# Side-chain replacements in a minibinder against a STAS domain-containing protein

## The starting design

The starting design was a helical minibinder of 94 residues directed at a STAS domain-containing protein. Every structure and binding effect described here was predicted by computation, not measured.

Target sequence: MPVLKIGRVLLVSIQTDLDDRAVLDLQEDLSERVVTSGAAGVVIDISALEIVDSFVGRMLATIAAVSRLLGAETVVVGMRPPVAMTLVELGLSLPGVRTALNLERGLVLVRRLSAETE

Starting binder sequence: SEIIRSLRRIAKRMIRRKVNSPAAKLIFVEFSELFESGDEESEDRLIRLIEELRRSLSGREARDFKRALAEVFKAFFPNFSRRLRRAIREALAQ

In silico complex, binder last:
Amino acid sequence: MPVLKIGRVLLVSIQTDLDDRAVLDLQEDLSERVVTSGAAGVVIDISALEIVDSFVGRMLATIAAVSRLLGAETVVVGMRPPVAMTLVELGLSLPGVRTALNLERGLVLVRRLSAETE
Amino acid sequence: SEIIRSLRRIAKRMIRRKVNSPAAKLIFVEFSELFESGDEESEDRLIRLIEELRRSLSGREARDFKRALAEVFKAFFPNFSRRLRRAIREALAQ
Repeated sequence: MPVLKIGRVLLVSIQTDLDDRAVLDLQEDLSERVVTSGAAGVVIDISALEIVDSFVGRMLATIAAVSRLLGAETVVVGMRPPVAMTLVELGLSLPGVRTALNLERGLVLVRRLSAETE
Repeated sequence: SEIIRSLRRIAKRMIRRKVNSPAAKLIFVEFSELFESGDEESEDRLIRLIEELRRSLSGREARDFKRALAEVFKAFFPNFSRRLRRAIREALAQ
């Protein structure tokens, strides 16, 4: 799953049909890319997800926590209502993670948040 | 804070050296939370996590976990309670 870079922001789109191995590989690739590129922000597009299970939900929480540790702000975009409901039911708060309606708004938000922490 | 910035630098260095397994990253995150809160609940949670990972991990995950613990211990051992130092030493002794 490709991690794209737009300026100082990394972008990942979560695809349907991810297996457990692909999720773990994404987590490792993303954290490595935050470090090597010096990214100030991460935008995670989950608009392709109609539902999530606990494994994917915990993956999102872990990505957010690790990115924040590494100094990158994280914004999630495209969260559908059923996905949001599942995350609440799982007790996953995604601390330090903001949301935005779509990619364009997510990029604006993450750049603003990154500038505020500089 | 300075302690959080130091932990961040260590985590980045370890990831550059391919110490990047989920267990190692979880260790860095939990120490970050302990340093931010400083409360006994965070310390208890971290000790339980260290003991659980010591028992359950193998292969690359176990190596990365131990490398992450060793680096954090080396950098911050004066900041740790006796209970936490013991848990770390036991995990590193395996």

Binder helix 1 lay across a hydrophobic patch formed by target V35, L69 and L70. The following loop met target E28, S31 and E32, while binder helix 2 reached target Q27, S31, A65, V66 and L69. From helix 4, binder R60 formed a salt bridge with target E28.

Each mutant was built from, and compared with, the best design so far, called the current lead. Replacement positions refer to the binder.

## Helix 1, the loop and helix 2

Introducing R to L at position 8 sharply lowered the predicted affinity. The arginine, in helix 1, had hydrogen-bonded to the backbone of target R68 and L69 and rested against target L69, L70 and G71. The mutant could not be placed reliably on the target. Leucine offers no side-chain hydrogen bond, which may explain the loss.

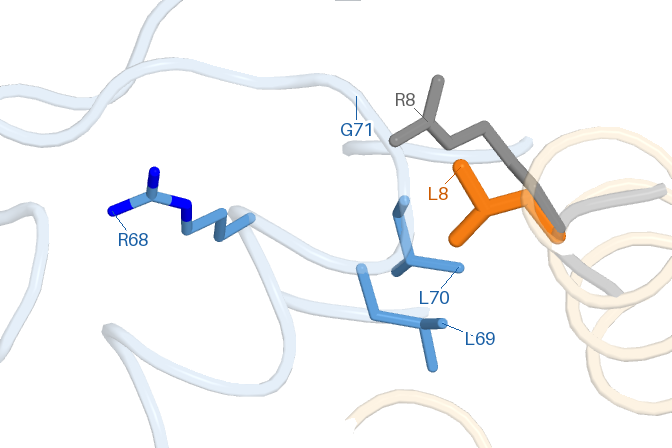
R to L at position 8, overlaid on the earlier pose near target R68, L69, L70 and G71, with the old side chain gray, the new one orange and target residues blue. Only one of the repeated predictions is pictured each time, with dashes for its possible hydrogen bonds; the description keeps to bonds found in a majority of the models.

L to M at position 26 made the design bind better in the model. The leucine, in helix 2, had made no lasting contact, and the more flexible methionine only grazed target T62. Binder N20 meanwhile lost its hydrogen bond to target S31. These contacts hardly explained the gain, but the mutant became the current lead.

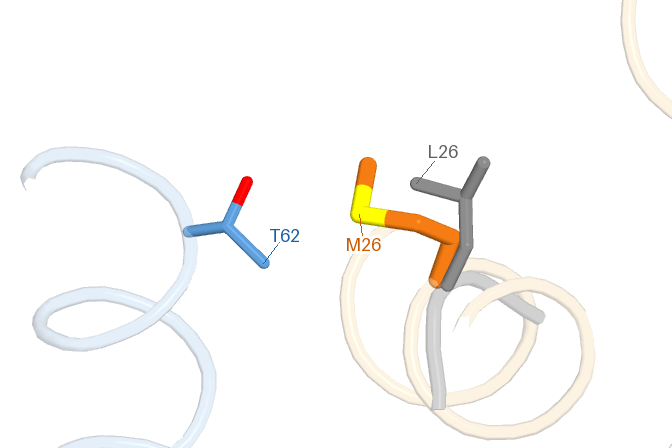
L to M at position 26, beside target T62.

For the mutant with N to A at position 20, the computed affinity held steady. The loop asparagine had touched target E28 and hydrogen-bonded to its backbone. Alanine did neither, and the salt bridge from binder R60 to target E28 also disappeared. These interactions seemed dispensable in this background, but the replacement was not kept.

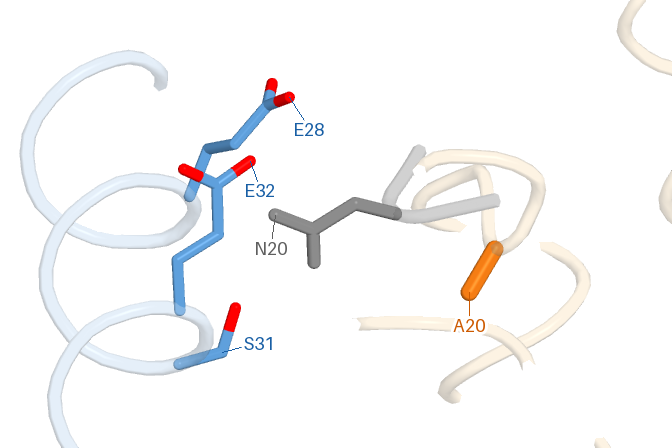
N to A at position 20, with target E28, S31 and E32.

With R to M at position 8, A to M at 11, P to A at 22 and E to R at 36, predicted binding weakened greatly. No dependable complex emerged. Previously, binder A11 had touched target L69, binder P22 had brushed target L24, Q27 and E28, and binder E36 had paired with target R68. Reversing that charge and removing the hydrogen bonds at position 8 were both plausible causes, though neither was isolated.

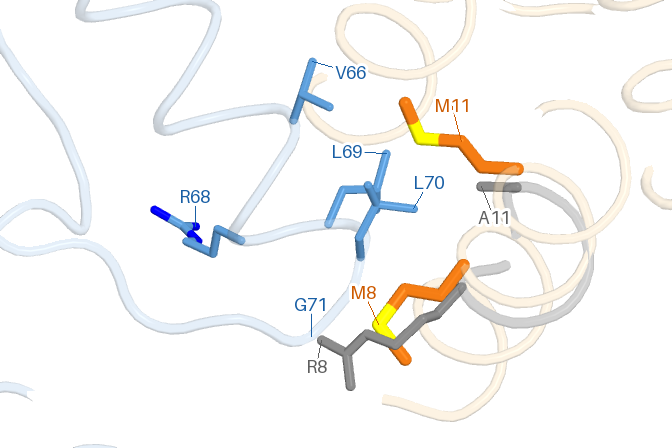
R to M at position 8 and A to M at 11, with target V66, R68, L69, L70 and G71.

The model suggested that R to M at position 8, K to Y at 12 and I to N at 15 severely hindered recognition of the target. Binder K12 and I15 had both covered target V35 and L70, with I15 also reaching target S31. The mutant had no convincing placement. A polar asparagine would suit that greasy surface poorly, but the loss of binder R8 could equally have been responsible.

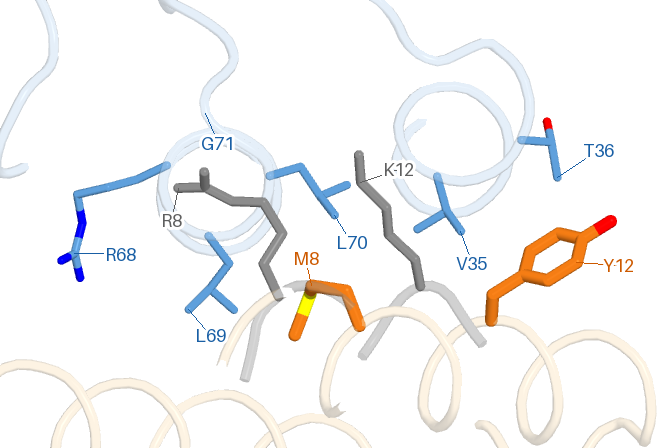
R to M at position 8 and K to Y at 12, with target V35, T36, R68, L69, L70 and G71.

## The face against target V66, L69 and L70

Against the current lead, A to L at position 11, L to E at 49 and N to S at 79 likely won on predicted binding. Alanine had reached only target L69, whereas leucine also reached target L70. Positions 49 and 79, in helices 3 and 4, made no persistent contact before or after. Binder M26 settled against target T62, while binder L7 and F28 left target L69. Fuller coverage of the target's leucine pair was a reasonable but untested explanation, and all three replacements were carried forward.

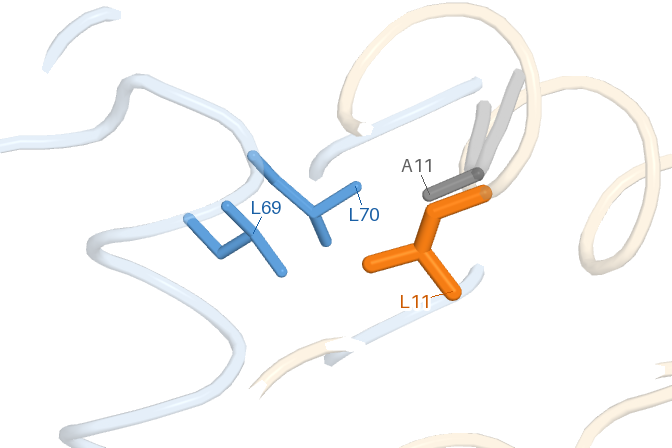
A to L at position 11, with target L69 and L70.

Introducing L to F at position 11, R to H at 16, P to G at 22 and V to I at 29 greatly reduced the expected affinity. Phenylalanine added target V66 to the leucine's contacts, and histidine stayed on target V35. However, glycine gave up the proline's contact with target Q27, and isoleucine kept target A65 but lost V66. Binder N20 also detached from target E28, and binder K25 lost its hydrogen bond to target S31. Bulkier side chains or a more flexible start to helix 2 may have unsettled the fit.

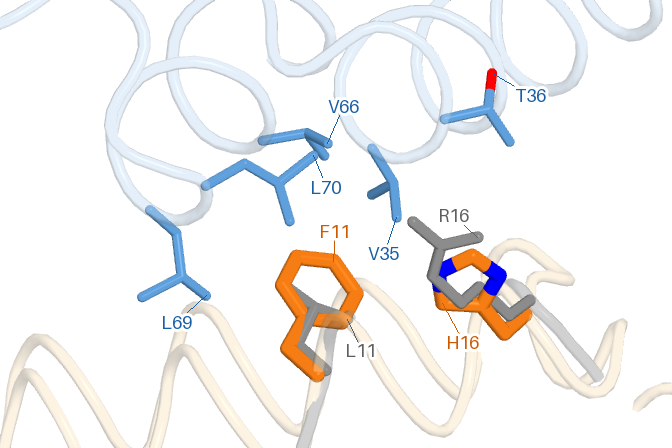
L to F at position 11 and R to H at 16, with target V35, T36, V66, L69 and L70.

K to L at position 25, S to F at 37 and A to R at 70 made the design a poorer binder in the prediction. The lysine had hydrogen-bonded to target S31 and leaned on target V66. Leucine lay against target Q27 and S31, without the bond or the V66 contact. Neither position 37 nor 70 engaged the target, before or after. Elsewhere, binder M26 left target T62, while binder L7, N20 and P22 gained contacts with target L69, S31 and L24, respectively. This mixed exchange pointed to no single cause.

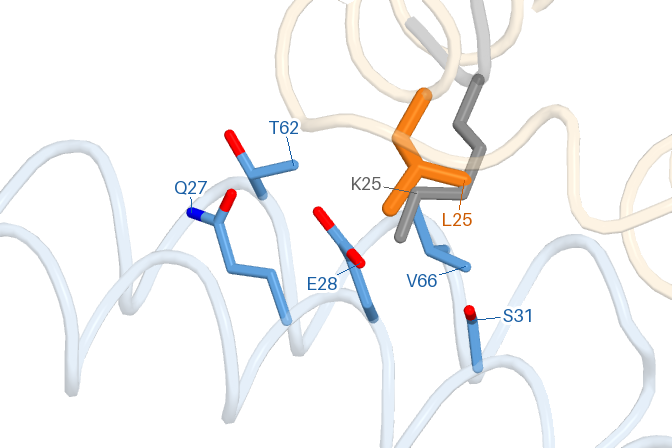
K to L at position 25, with target Q27, E28, S31, T62 and V66.

For the mutant with R to Y at position 8, the modelled affinity declined steeply. In the current lead, the arginine had hydrogen-bonded to the backbone of target L69 and lain against target L69 and L70. With tyrosine, no reliable binding mode was found. Its rigid ring may have been unable to present a hydrogen-bond donor in the same place.

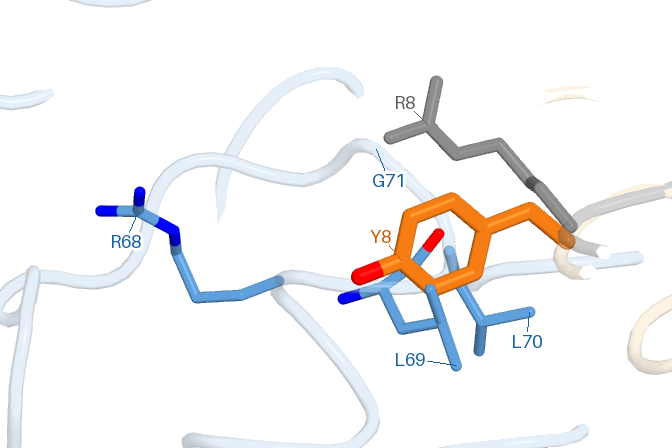
R to Y at position 8, overlaid on the earlier pose near target R68, L69, L70 and G71.

With S to E at position 6, K to L at 25, V to G at 29 and S to F at 37, predicted binding improved. Position 6 stayed off the interface. Leucine gave up the lysine's hydrogen bond but contacted target Q27, S31 and V66, and glycine only skimmed target A65 and V66, where valine had sat. Phenylalanine now lay against target R68 and P95, which the serine had not engaged. Binder L7, N20 and P22 gained contacts with target L69, S31 and L24, while binder K12, N20 and M26 lost their packing against target V35, E28 and T62, respectively.

Binder L25 and F37 had also appeared in an earlier, unsuccessful mutant, so context mattered. Removing the valine may have let helix 2 settle and bring the ring into reach. This mutant became the current lead.

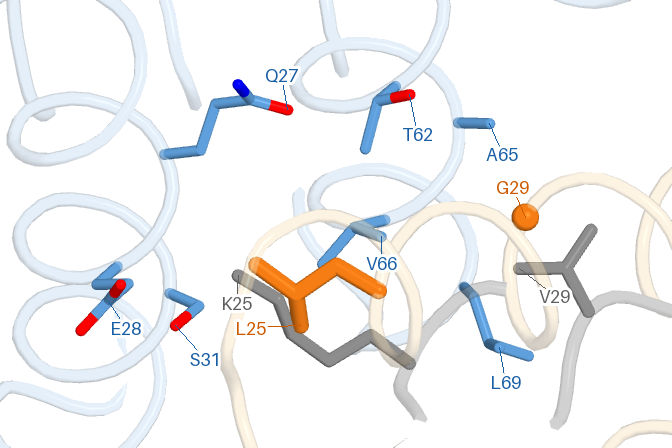
K to L at position 25 and V to G at 29, with target Q27, E28, S31, T62, A65, V66 and L69.

## Around target L69, E32 and R68

In the model, L to R at position 7 strongly impaired recognition of the target. The leucine, in helix 1, had rested on target L69, and the mutant had no well-defined position on the target. A charged group was probably a poor partner for this hydrophobic residue.

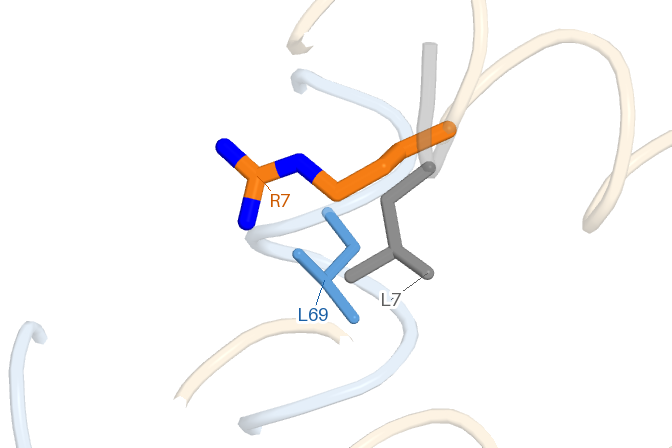
L to R at position 7, beside target L69.

Against the current lead, I to S at position 15, K to H at 18, N to R at 20 and E to W at 36 lost by a wide margin on predicted binding. Binder I15 had spanned target S31, E32, V35 and L70, and binder N20 had hydrogen-bonded to target S31, E32 and the E28 backbone. Binder K18 and E36 had formed salt bridges with target E32 and R68, respectively. No credible complex was obtained, and with hydrophobic, polar and charged contacts altered together, the cause could not be assigned.

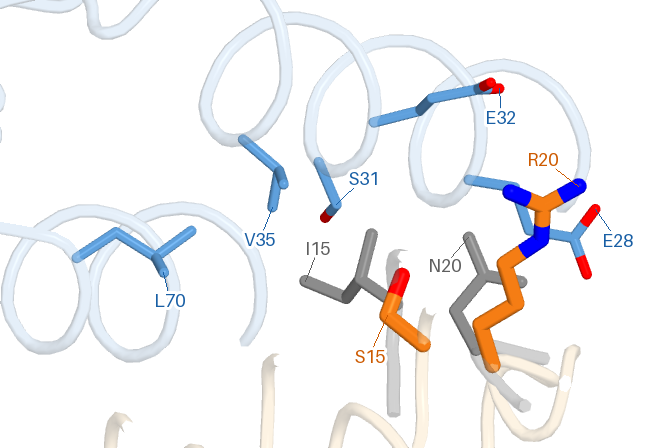
N to R at position 20 and I to S at 15, with target E28, S31, E32, V35 and L70.

Introducing N to S at position 20, G to A at 29, E to R at 36 and F to A at 37 lowered the computed affinity. Serine kept a hydrogen bond to target E28 but none to S31 or E32. Alanine 29 touched target T62, whereas alanine 37 no longer reached target R68 or P95. Arginine 36 turned a salt bridge into a like-charge encounter with target R68. Binder F28 regained target L69, and binder P22 slipped off target Q27 and E28. The changes around target R68 were plausible contributors.

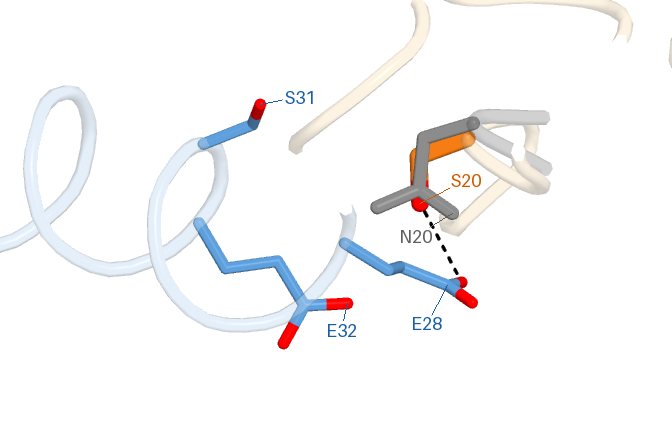
N to S at position 20, with target E28, S31 and E32.

L to Y at position 7, R to D at 16 and N to Y at 20 made the design bind far worse in the prediction. The original residues had touched target L69, touched target V35 and hydrogen-bonded around target E28, S31 and E32, respectively. The mutant could not be docked with confidence. The rings may have crowded their sites, or the aspartate may have been repelled by this acidic stretch of the target.

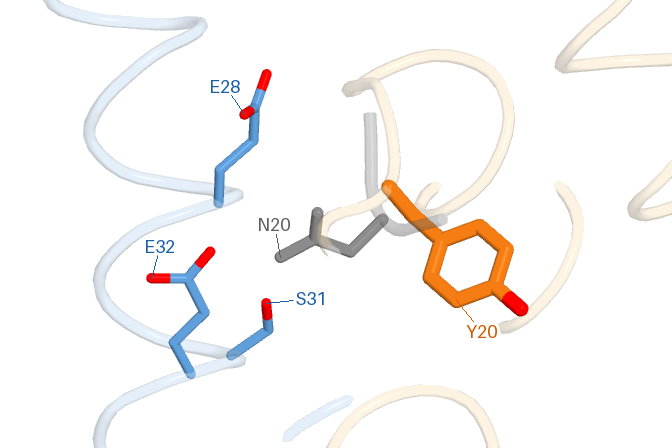
N to Y at position 20, overlaid on the earlier pose near target E28, S31 and E32.

## The edges at target P95, V35 and L70

For the mutant with F to A at position 37, the predicted affinity fell sharply. Alanine lost the ring's contacts with target R68 and P95, and binder E33 also left target P95, although binder K18 packed against target E32. Aromatic rings pack well against proline and arginine, and this lone replacement indicated that the ring mattered. The same replacement had cost less in combination, for reasons the contacts left unclear.

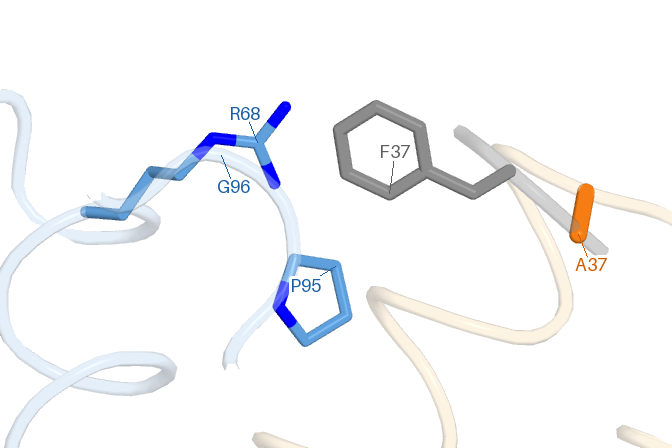
F to A at position 37, with target R68, P95 and G96.

With R to S at position 16, modelled binding was essentially unchanged. The arginine had touched target V35, and serine made no lasting contact. That interaction at the end of helix 1 apparently contributed little, and the current lead was retained.

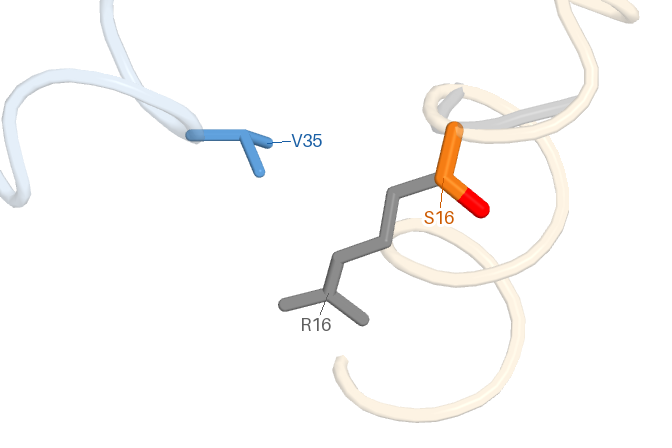
R to S at position 16, beside target V35.

The model suggested that R to Q at position 8 had little effect on recognition of the target. Like arginine, glutamine hydrogen-bonded to the backbone of target L69 and lay against target L69 and L70. Given the leucine and tyrosine results in earlier leads, the site seemed to need a flexible hydrogen-bond donor more than a charge. The replacement was not adopted.

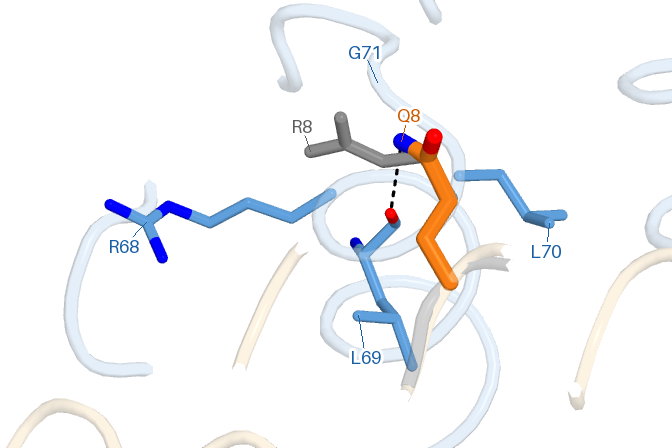
R to Q at position 8, with target R68, L69, L70 and G71.

## The overall best design and what the target favored

The best design carried S to E at position 6, A to L at 11, K to L at 25, L to M at 26, V to G at 29, S to F at 37, L to E at 49 and N to S at 79. It was predicted to bind far better than the starting design, with a confidently modelled interface in which binder E49 also formed a salt bridge with target R58.

Final binder sequence: SEIIRELRRILKRMIRRKVNSPAALMIFGEFSELFEFGDEESEDRLIREIEELRRSLSGREARDFKRALAEVFKAFFPSFSRRLRRAIREALAQ

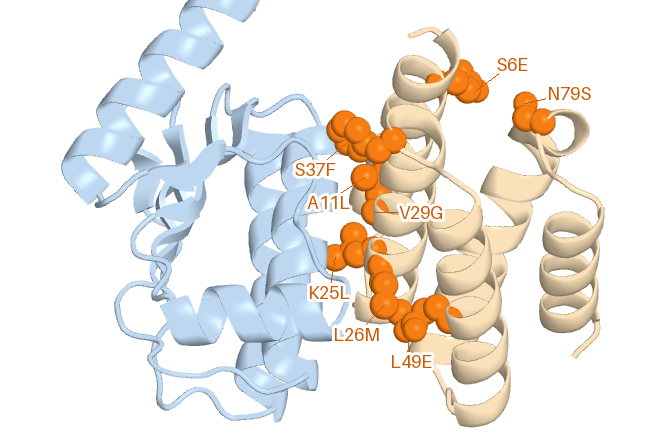
The final complex, with the target pale blue, the binder pale orange and side chains that differ from the start as orange spheres.

The predictions favored aliphatic side chains at binder positions 7, 11 and 15 over target V35, L69 and L70, with arginine or glutamine at position 8 bonding to the target L69 backbone. On helix 2, they favored methionine at 26 and phenylalanine at 37, the ring lying against target R68 and P95. Leucine at 25 and glycine at 29 helped only as part of a group. Binder K18, E36, E49 and R60 complemented the charges of target E32, R68, R58 and E28, although none was tested alone. Positions 16 and 20 tolerated serine and alanine, respectively.

The clearest things to avoid, by these predictions, were arginine at position 7, leucine or tyrosine at 8, and loss of the ring at 37. Polar residues at 15 and a positive charge at 36 also looked unfavorable, though only in combined mutants.